Client: Which surface of the target, a bacterial peptidase M24 domain-containing protein, does this minibinder cover?

The target sequence is MFGKASDKQRRVWDIVRKAQKAALKAARPGATCESVDRAARKVVEDAGFGPGYKFFAHRLGHGIGMEGHEYPYLVKGNTLVLEPGMTFSNEPGIYIYGEFGVRIEDCMVVTEKGARHLGGLEAESIDRPIGAD

The starting binder, 84 residues long, is DLLDFQSVEELRPRLHRYRATNILIIYINNPDGSDTYLIYFRLGPVRFAVEVIQRGDVADQRSIARDRRTGEVRVRDRRYRLPR

Predicted complex (target, then binder):
């Protein structure tokens, strides 16, 4: 962030990050693609940024391939079961029309027992994003 | 080149193709009608911070890349028209 984040921006960032962590925890062999989206979306809704797609205005993520966006999507209705080695973007966001939006995105890979982010590091606040310094 | 895009929408697919991580995109609708995008991401040891300010159909971009392995820092400014 090149300037100071507002209290609302900081709160929204924290919610989006919590949603991203919930998706990561839900992603494991045997889970469905939709269940991973649901886990992140529930966090956003429980924080008062719902229902559904009102503020979190897109699917959670998608498969990673040569074009950058490939099936399968982490989205409501997709019952495809996760298997070790599958990779997806994990990118919840909250968008407040006329104010601001925040999206945090990483790639994750399904492991034998769960999933992990390929970036590995987590920014602790919107004031110190990993790319900023 | 990753940062030679003509819109923020163009950048997002490139980030995926390059396997960028820790992507944070913040946008602000400014009172004067302009939009500011603050985009942060990582490619391995390199940290990127990109600011795009869109006023009408013109964008001003500043990109900073910090290579944590070597300590190298590169700054690049671009000005371009948004696609129709």
């Amino acid at each position: 962030m090149f300037g100071k984040a507002s209290d609302k921006q900081r709160r929204v960032w924290d919610i989006v990050r919590k949603a991203q962590k919930a998706a990561l925890k839900a992603a494991r062999p045997g889970a469905t693609c939709e269940s991973v989206d649901r886990a992140a979306r529930k966090v956003v809704e429980d924080a008062g940024f719902g229902p559904g797609y009102k503020f979190f205005a897109h699917r959670l993520g998608h498969g990673i391939g040569m074009e950058g966006h490939e099936y399968p999507y982490l989205v409501k209705g997709n019952t495809l079961v996760l298997e070790p080695g599958m990779t997806f973007s994990n990118e919840p966001g909250i968008y407040i029309y006329g104010e601001f939006g925040v999206r945090i995105e990483d790639c994750m890979v399904v492991t034998e027992k769960g999933a992990r982010h390929l970036g590995g590091l987590e920014a602790e606040s919107i004031d110190r994003p990993i790319g900023a310094d | 080149d990753l940062l030679d895009f003509q819109s923020v929408e163009e950048l997002r697919p490139r980030l995926h193709r390059y396997r960028a991580t820790n992507i944070l995109i913040i946008y602000i609708n400014n009172p004067d009608g302009s939009d500011t995008y603050l985009i942060y991401f990582r490619l391995g040891p390199v940290r990127f911070a990109v600011e795009v300010i869109q006023r009408g159909d013109v964008a001003d971009q500043r990109s900073i890349a910090r290579d944590r392995r070597t300590g190298e820092v590169r700054v690049r400014d671009r000005r371009y028209r948004l696609p129709r």

Consultant: It covers an exposed strand edge and the surface on either side. The binder's first strand pairs with the target's backbone from E99 to E105, its first helix faces target H62 and E105, and its sheet lies against target F2, W13 and the loop around P129. All structures and outcomes here come from computed models of the complex, not from measurements. Each trial is compared with the reference, the best design up to that point.

Client: What does T21I+F48W+E51H do?

Consultant: It scores below the starting design. Binder T21, in a loop, rests on target G119, whereas isoleucine only grazes that area. In the third strand, H51 trades target F2 for M1, and position 48 stays peripheral. The looser loop fit may contribute, but the mutations aren't separated.

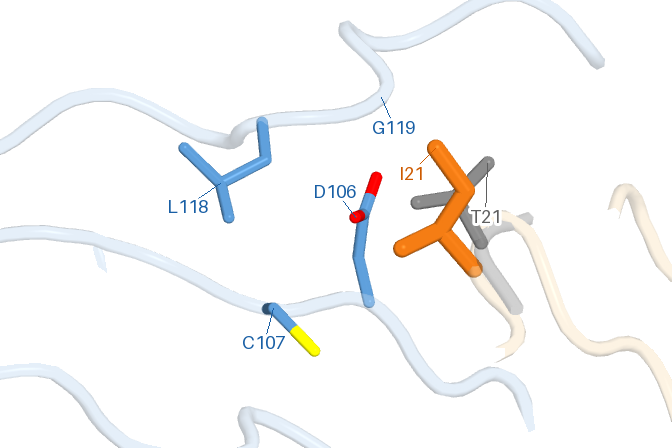
Binder T21I near target D106, C107, L118 and G119, with the old side chain gray, the new one orange and target residues blue. The close-ups each come from a single predicted structure, whose polar contacts are dashed; the text follows the consensus of the predictions, so the two can differ.

Client: And I23A+I28V+R47W?

Consultant: This underperforms in silico. In the first strand, A23 keeps the backbone hydrogen bond to target E105 but loses isoleucine's packing. Binder V28 gains target F100, and W47 keeps target I130 while exchanging G131 for A132 and D133. Those gains may not make up for the smaller side chain at 23.

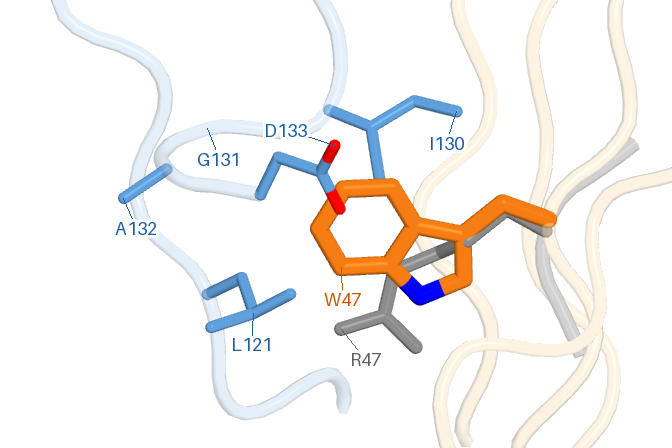
Binder R47W beside target L121, I130, G131, A132 and D133.

Client: How does R17A+Y40F fare?

Consultant: It scores about level, so the reference stays. Without its hydroxyl, binder residue 40 in the second strand loses hydrogen bonds to the backbone of target M1 and F2, though the ring still meets P129 and G131. Helix residue R17 only brushes target M66, so alanine has little to lose.

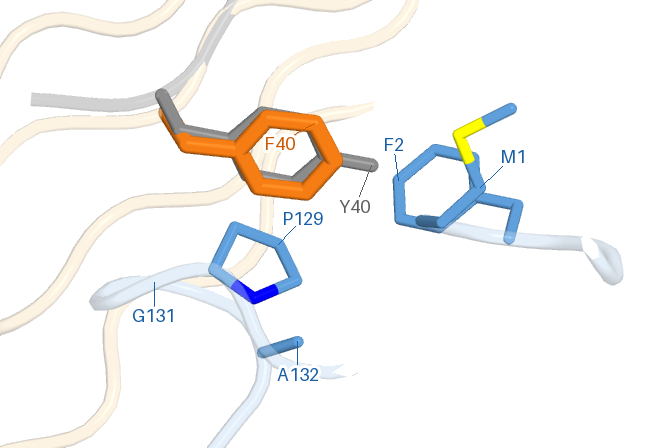
Binder Y40F with target M1, F2, P129, G131 and A132.

Client: What about I26V+E51T?

Consultant: The pair is computed to be unfavorable. The binder shifts, its residue 26 moves from target I126 to I104, and both position 51 and L38 lose target F2. The shorter side chains may cover this hydrophobic surface less well.

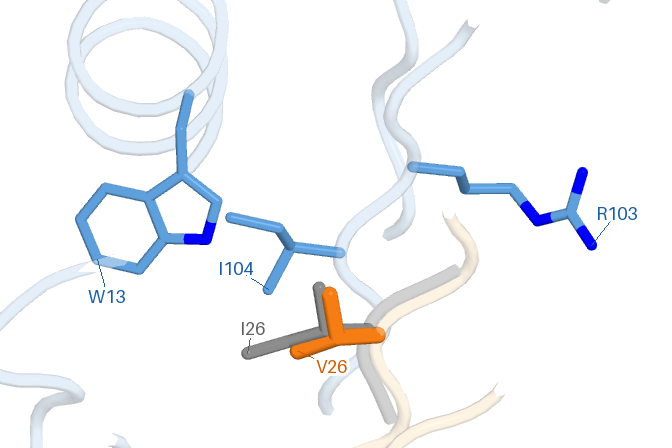
Binder I26V near target W13, R103 and I104, with the old binder laid onto the new pose.

Client: What comes of R17S+A20L+F41K?

Consultant: It is far less likely to bind, by the model, and no reliable complex emerges. None of the original residues makes much target contact, so lost contacts don't explain it. Lysine in place of the second strand's F41 might disrupt the binder's own fold.

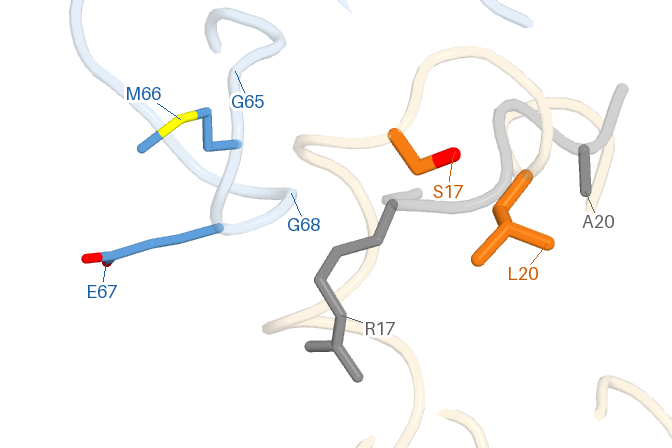
Binder R17S+A20L laid onto the earlier design's pose, near target G65, M66, E67 and G68.

Client: And I23R+Y27V+F41T?

Consultant: It scores far below the reference, with no dependable placement on the target. Binder I23 and Y27 normally hydrogen-bond to the target strand while packing on target E105 and Y95, respectively. Replacing both could undermine that pairing, although losing binder F41 is again a suspect.

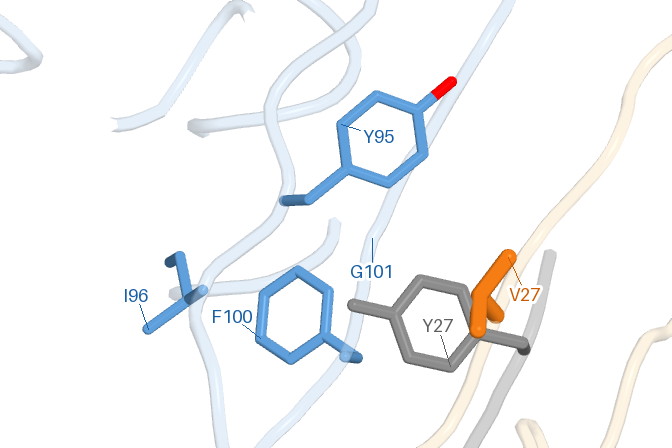
Binder Y27V with target Y95, I96, F100 and G101.

Client: What does F48Y do alone?

Consultant: It is computed to be roughly neutral and isn't kept. Position 48 loses its faint touch on target G131. The binder also shifts, bringing its P31 onto target F100 and taking its Y40 off target P129, changes that may cancel.

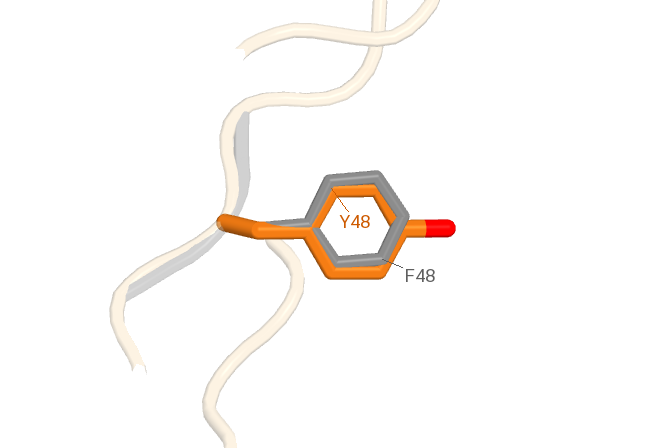
Binder F48Y, with the old binder laid onto the new pose and no target residue close enough to draw.

Client: And E51Y?

Consultant: The variant ties with the reference and is set aside. Tyrosine lies against target M1 as well as F2, but extra aromatic surface at the target's N-terminus brings no evident benefit.

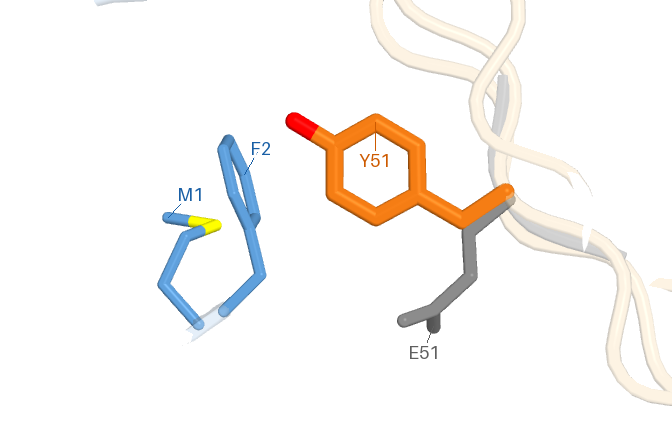
Binder E51Y beside target M1 and F2.

Client: What happens with V73E?

Consultant: It outperforms the starting design in silico and becomes the reference. Position 73, in the fifth strand, has no stable target contact either way. Elsewhere, binder R42 gains target I130, binder R62 gains target F2, and binder R47 forms a salt bridge with target D133. The effect looks indirect, perhaps through glutamate reorganizing the arginine-rich sheet.

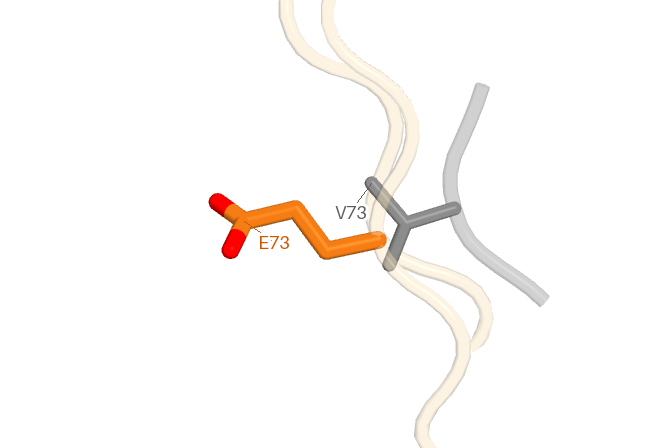
Binder V73E, with no target residue close enough to draw.

Client: How about adding R19W+E51R+V58R?

Consultant: That is expected to help, and all three carry forward. Binder R19, in the loop after the helix, has no lasting target contact, but tryptophan reaches target I64. Position 51 still meets target F2, and 58 stays off the interface. A large ring covering a hydrophobic side chain is a plausible explanation, though no trial isolates it.

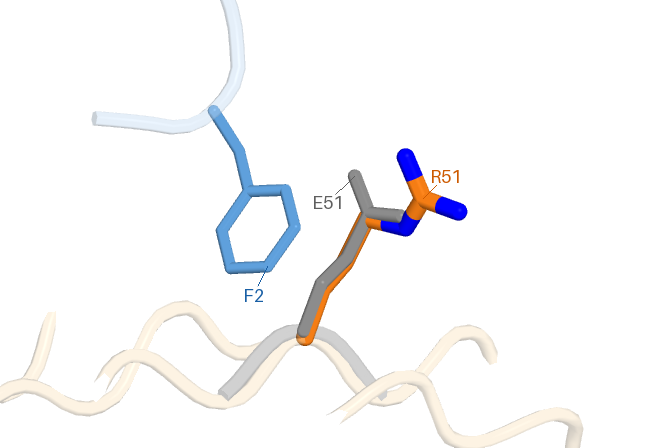
Binder E51R next to target F2.

Client: What does R12M change?

Consultant: The score hardly moves, so R12 stays. Methionine removes a positive charge from the binder's helix near target R103, but only skims R103 and E105, while binder W19 gains target C107. Relieving that apparent repulsion gives no net predicted gain.

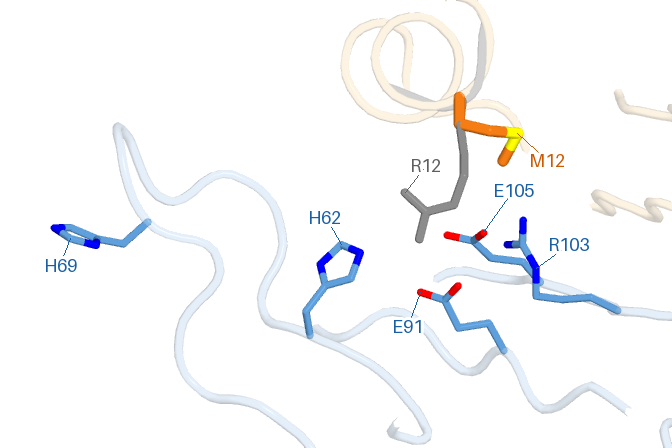
Binder R12M among target H62, H69, E91, R103 and E105.

Client: And I23K+Y40V+V50P?

Consultant: It underperforms badly in silico, yielding no trustworthy pose. In the reference, binder I23 lies on target E105, and binder Y40 spans target F2, P129 and I130. Both are replaced, and proline at 50 removes a backbone hydrogen-bond donor from the third strand. Any of these could be responsible.

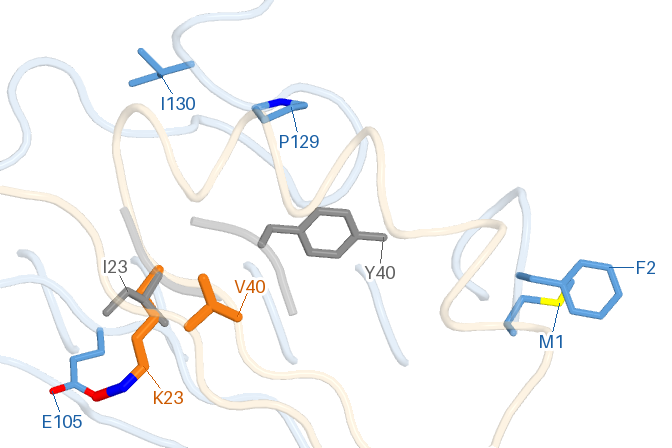
Binder I23K+Y40V with target M1, F2, E105, P129 and I130.

Client: Where does R62I+P83R land?

Consultant: It scores above the reference and replaces it. In the fourth strand, I62 meets target F2 as arginine does, and binder I25 gains packing on target R103. A nonpolar, strand-favoring side chain may suit the phenyl ring better. However, binder R83 could contribute despite making no steady target contact.

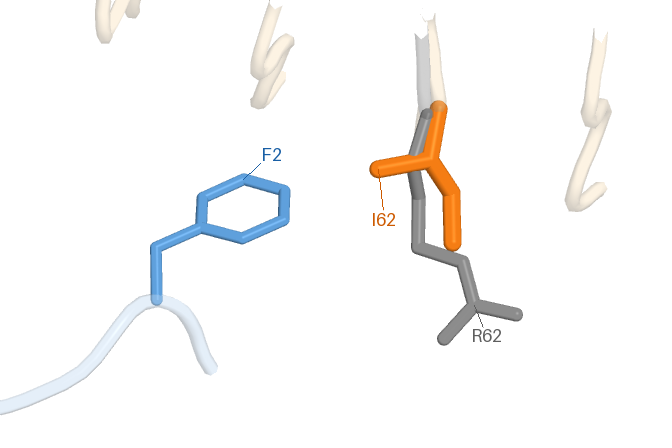
Binder R62I against target F2.

Client: What about P45N?

Consultant: It is expected to hurt. Neither residue in this binder loop engages the target, yet binder I25 loses its packing on target R103. Proline's rigidity may help hold the sheet in shape.

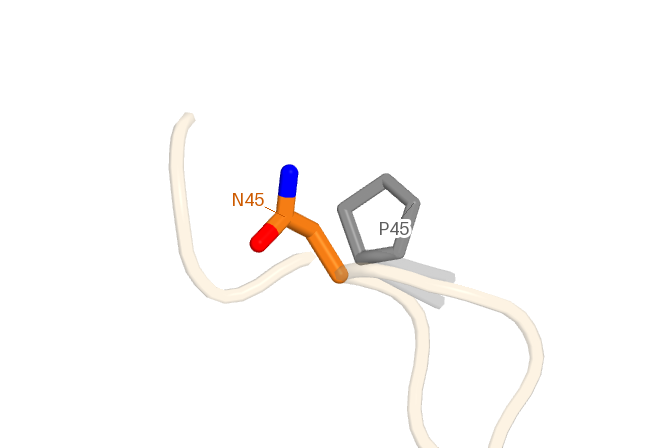
Binder P45N, with no target residue near enough to show.

Client: And R68K?

Consultant: It performs about the same in silico and isn't adopted. This binder loop's salt bridge to target D133 gives way to simple packing, suggesting that the bridge is dispensable.

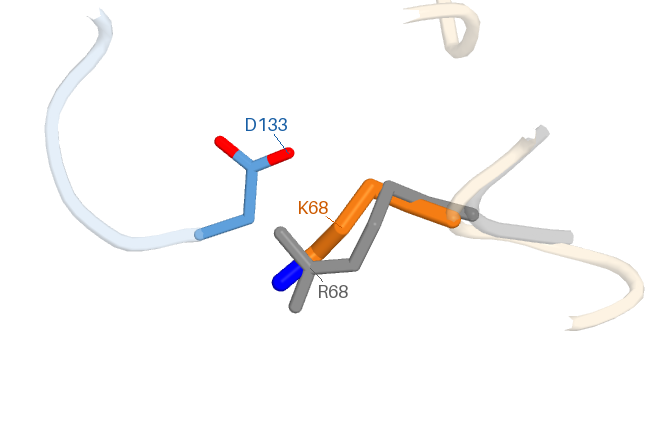
Binder R68K beside target D133.

Client: How does P13V do?

Consultant: By the model, it is less likely to bind. Position 13 has no stable target contact before or after, but neighboring binder R12 loses a salt bridge to target E91. Valine may alter how the helix presents that arginine.

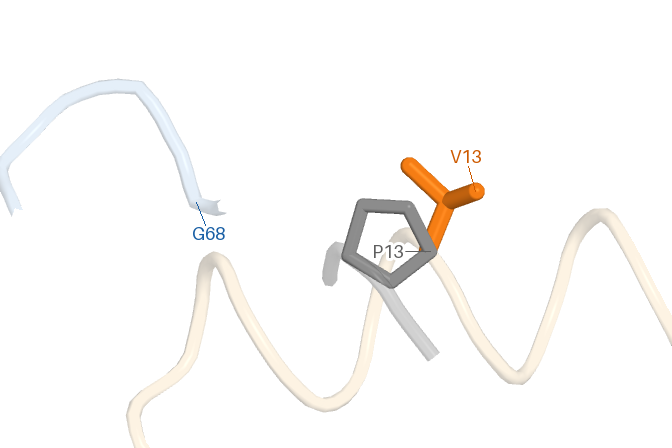
Binder P13V near target G68.

Client: What follows from Y18R+I62Y+R68K?

Consultant: The set is computed to be about neutral, leaving the reference in place. Binder Y62 still covers target F2, R18 stays clear of the target, and K68 only brushes target D133. New packing of binder Y40 on target G131 and binder R42 on target L121 brings no overall advantage.

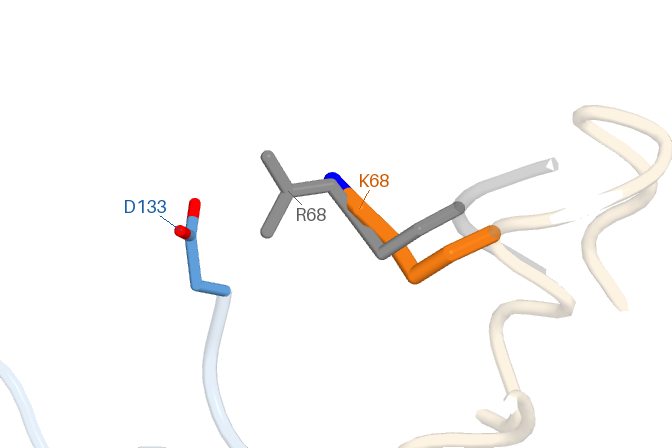
Binder R68K, from the triple mutation, with target D133.

Client: And L24Y+R42K+R51Q?

Consultant: It scores below the reference. Binder Y24 keeps target W13 and P129 and adds I104, A123 and I130. In the second strand, K42 trades packing on target I130 for a salt bridge with E122, while binder Q51 stays on target F2. More contacts need not mean a better fit: tyrosine may crowd a site suited to leucine, or arginine's packing may be missed.

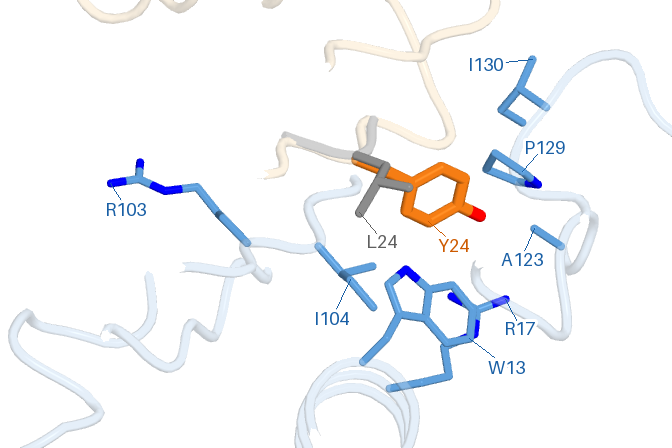
Binder L24Y among target W13, R17, R103, I104, A123, P129 and I130.

Client: What about N22Q+I23V+R42E?

Consultant: That is computed to be strongly unfavorable. Binder Q22 still hydrogen-bonds to target D106 and L121, and V23 keeps its contacts with target E105. But positions 22 and 42 both lose target I130, and binder I25 loses packing on target R103. Uncovering I130 may be costly, as may placing glutamate near an acidic target loop.

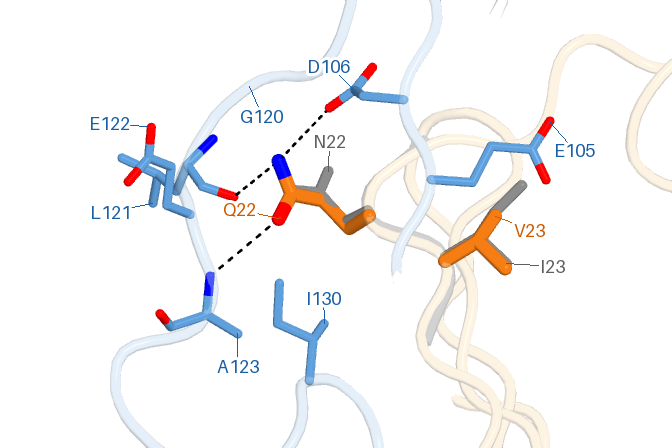
Binder N22Q+I23V with target E105, D106, G120, L121, E122, A123 and I130.

Client: Which design comes out best overall?

Consultant: The one carrying R19W+E51R+V58R+R62I+V73E+P83R. It scores far above the start, and its interface is predicted with confidence.

Its sequence is DLLDFQSVEELRPRLHRYWATNILIIYINNPDGSDTYLIYFRLGPVRFAVRVIQRGDRADQISIARDRRTGEERVRDRRYRLRR

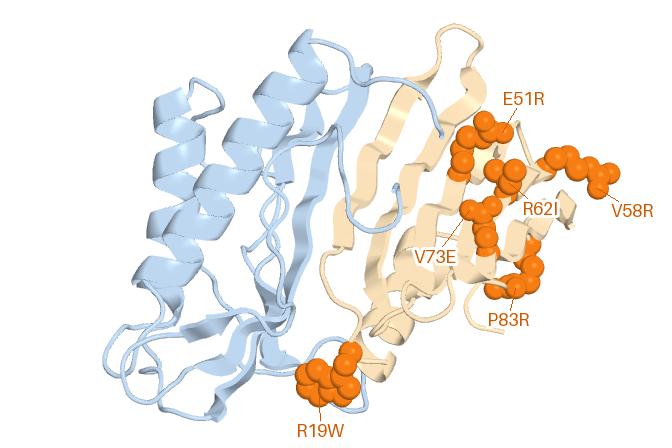
The whole final complex, with the target pale blue, the binder pale orange and side chains that differ from the start as orange spheres.

Client: So what does this target want from a binder?

Consultant: The predictions favor a strand that pairs with target E99 to E105 through the backbone of binder I23, I25, Y27 and N29. Its side chains are largely hydrophobic, with isoleucine at 23, an aromatic ring at 27 against target Y95, and leucine at 24 against target W13 and P129. Every variant replacing I23 fares worse, though always alongside other mutations.

On one flank, the favored design sets binder W19 on target I64, C107 and L118, and offers polar R12 and H16 to target E105. On the other, binder N22, Y40, R42 and R47 cover target I130, while binder L38, Y40, A49, R51, I62 and I64 surround target F2. There is some latitude here: phenylalanine is tolerated at 40, and tyrosine at 51 or 62.

Away from the interface, the predictions favor glutamate at binder 73 and the prolines at 13 and 45. With less certainty, because the mutations come in groups, they argue against shrinking or charging the pairing strand's side chains, uncovering target F2 or I130, making binder F41 polar, and putting proline into the sheet.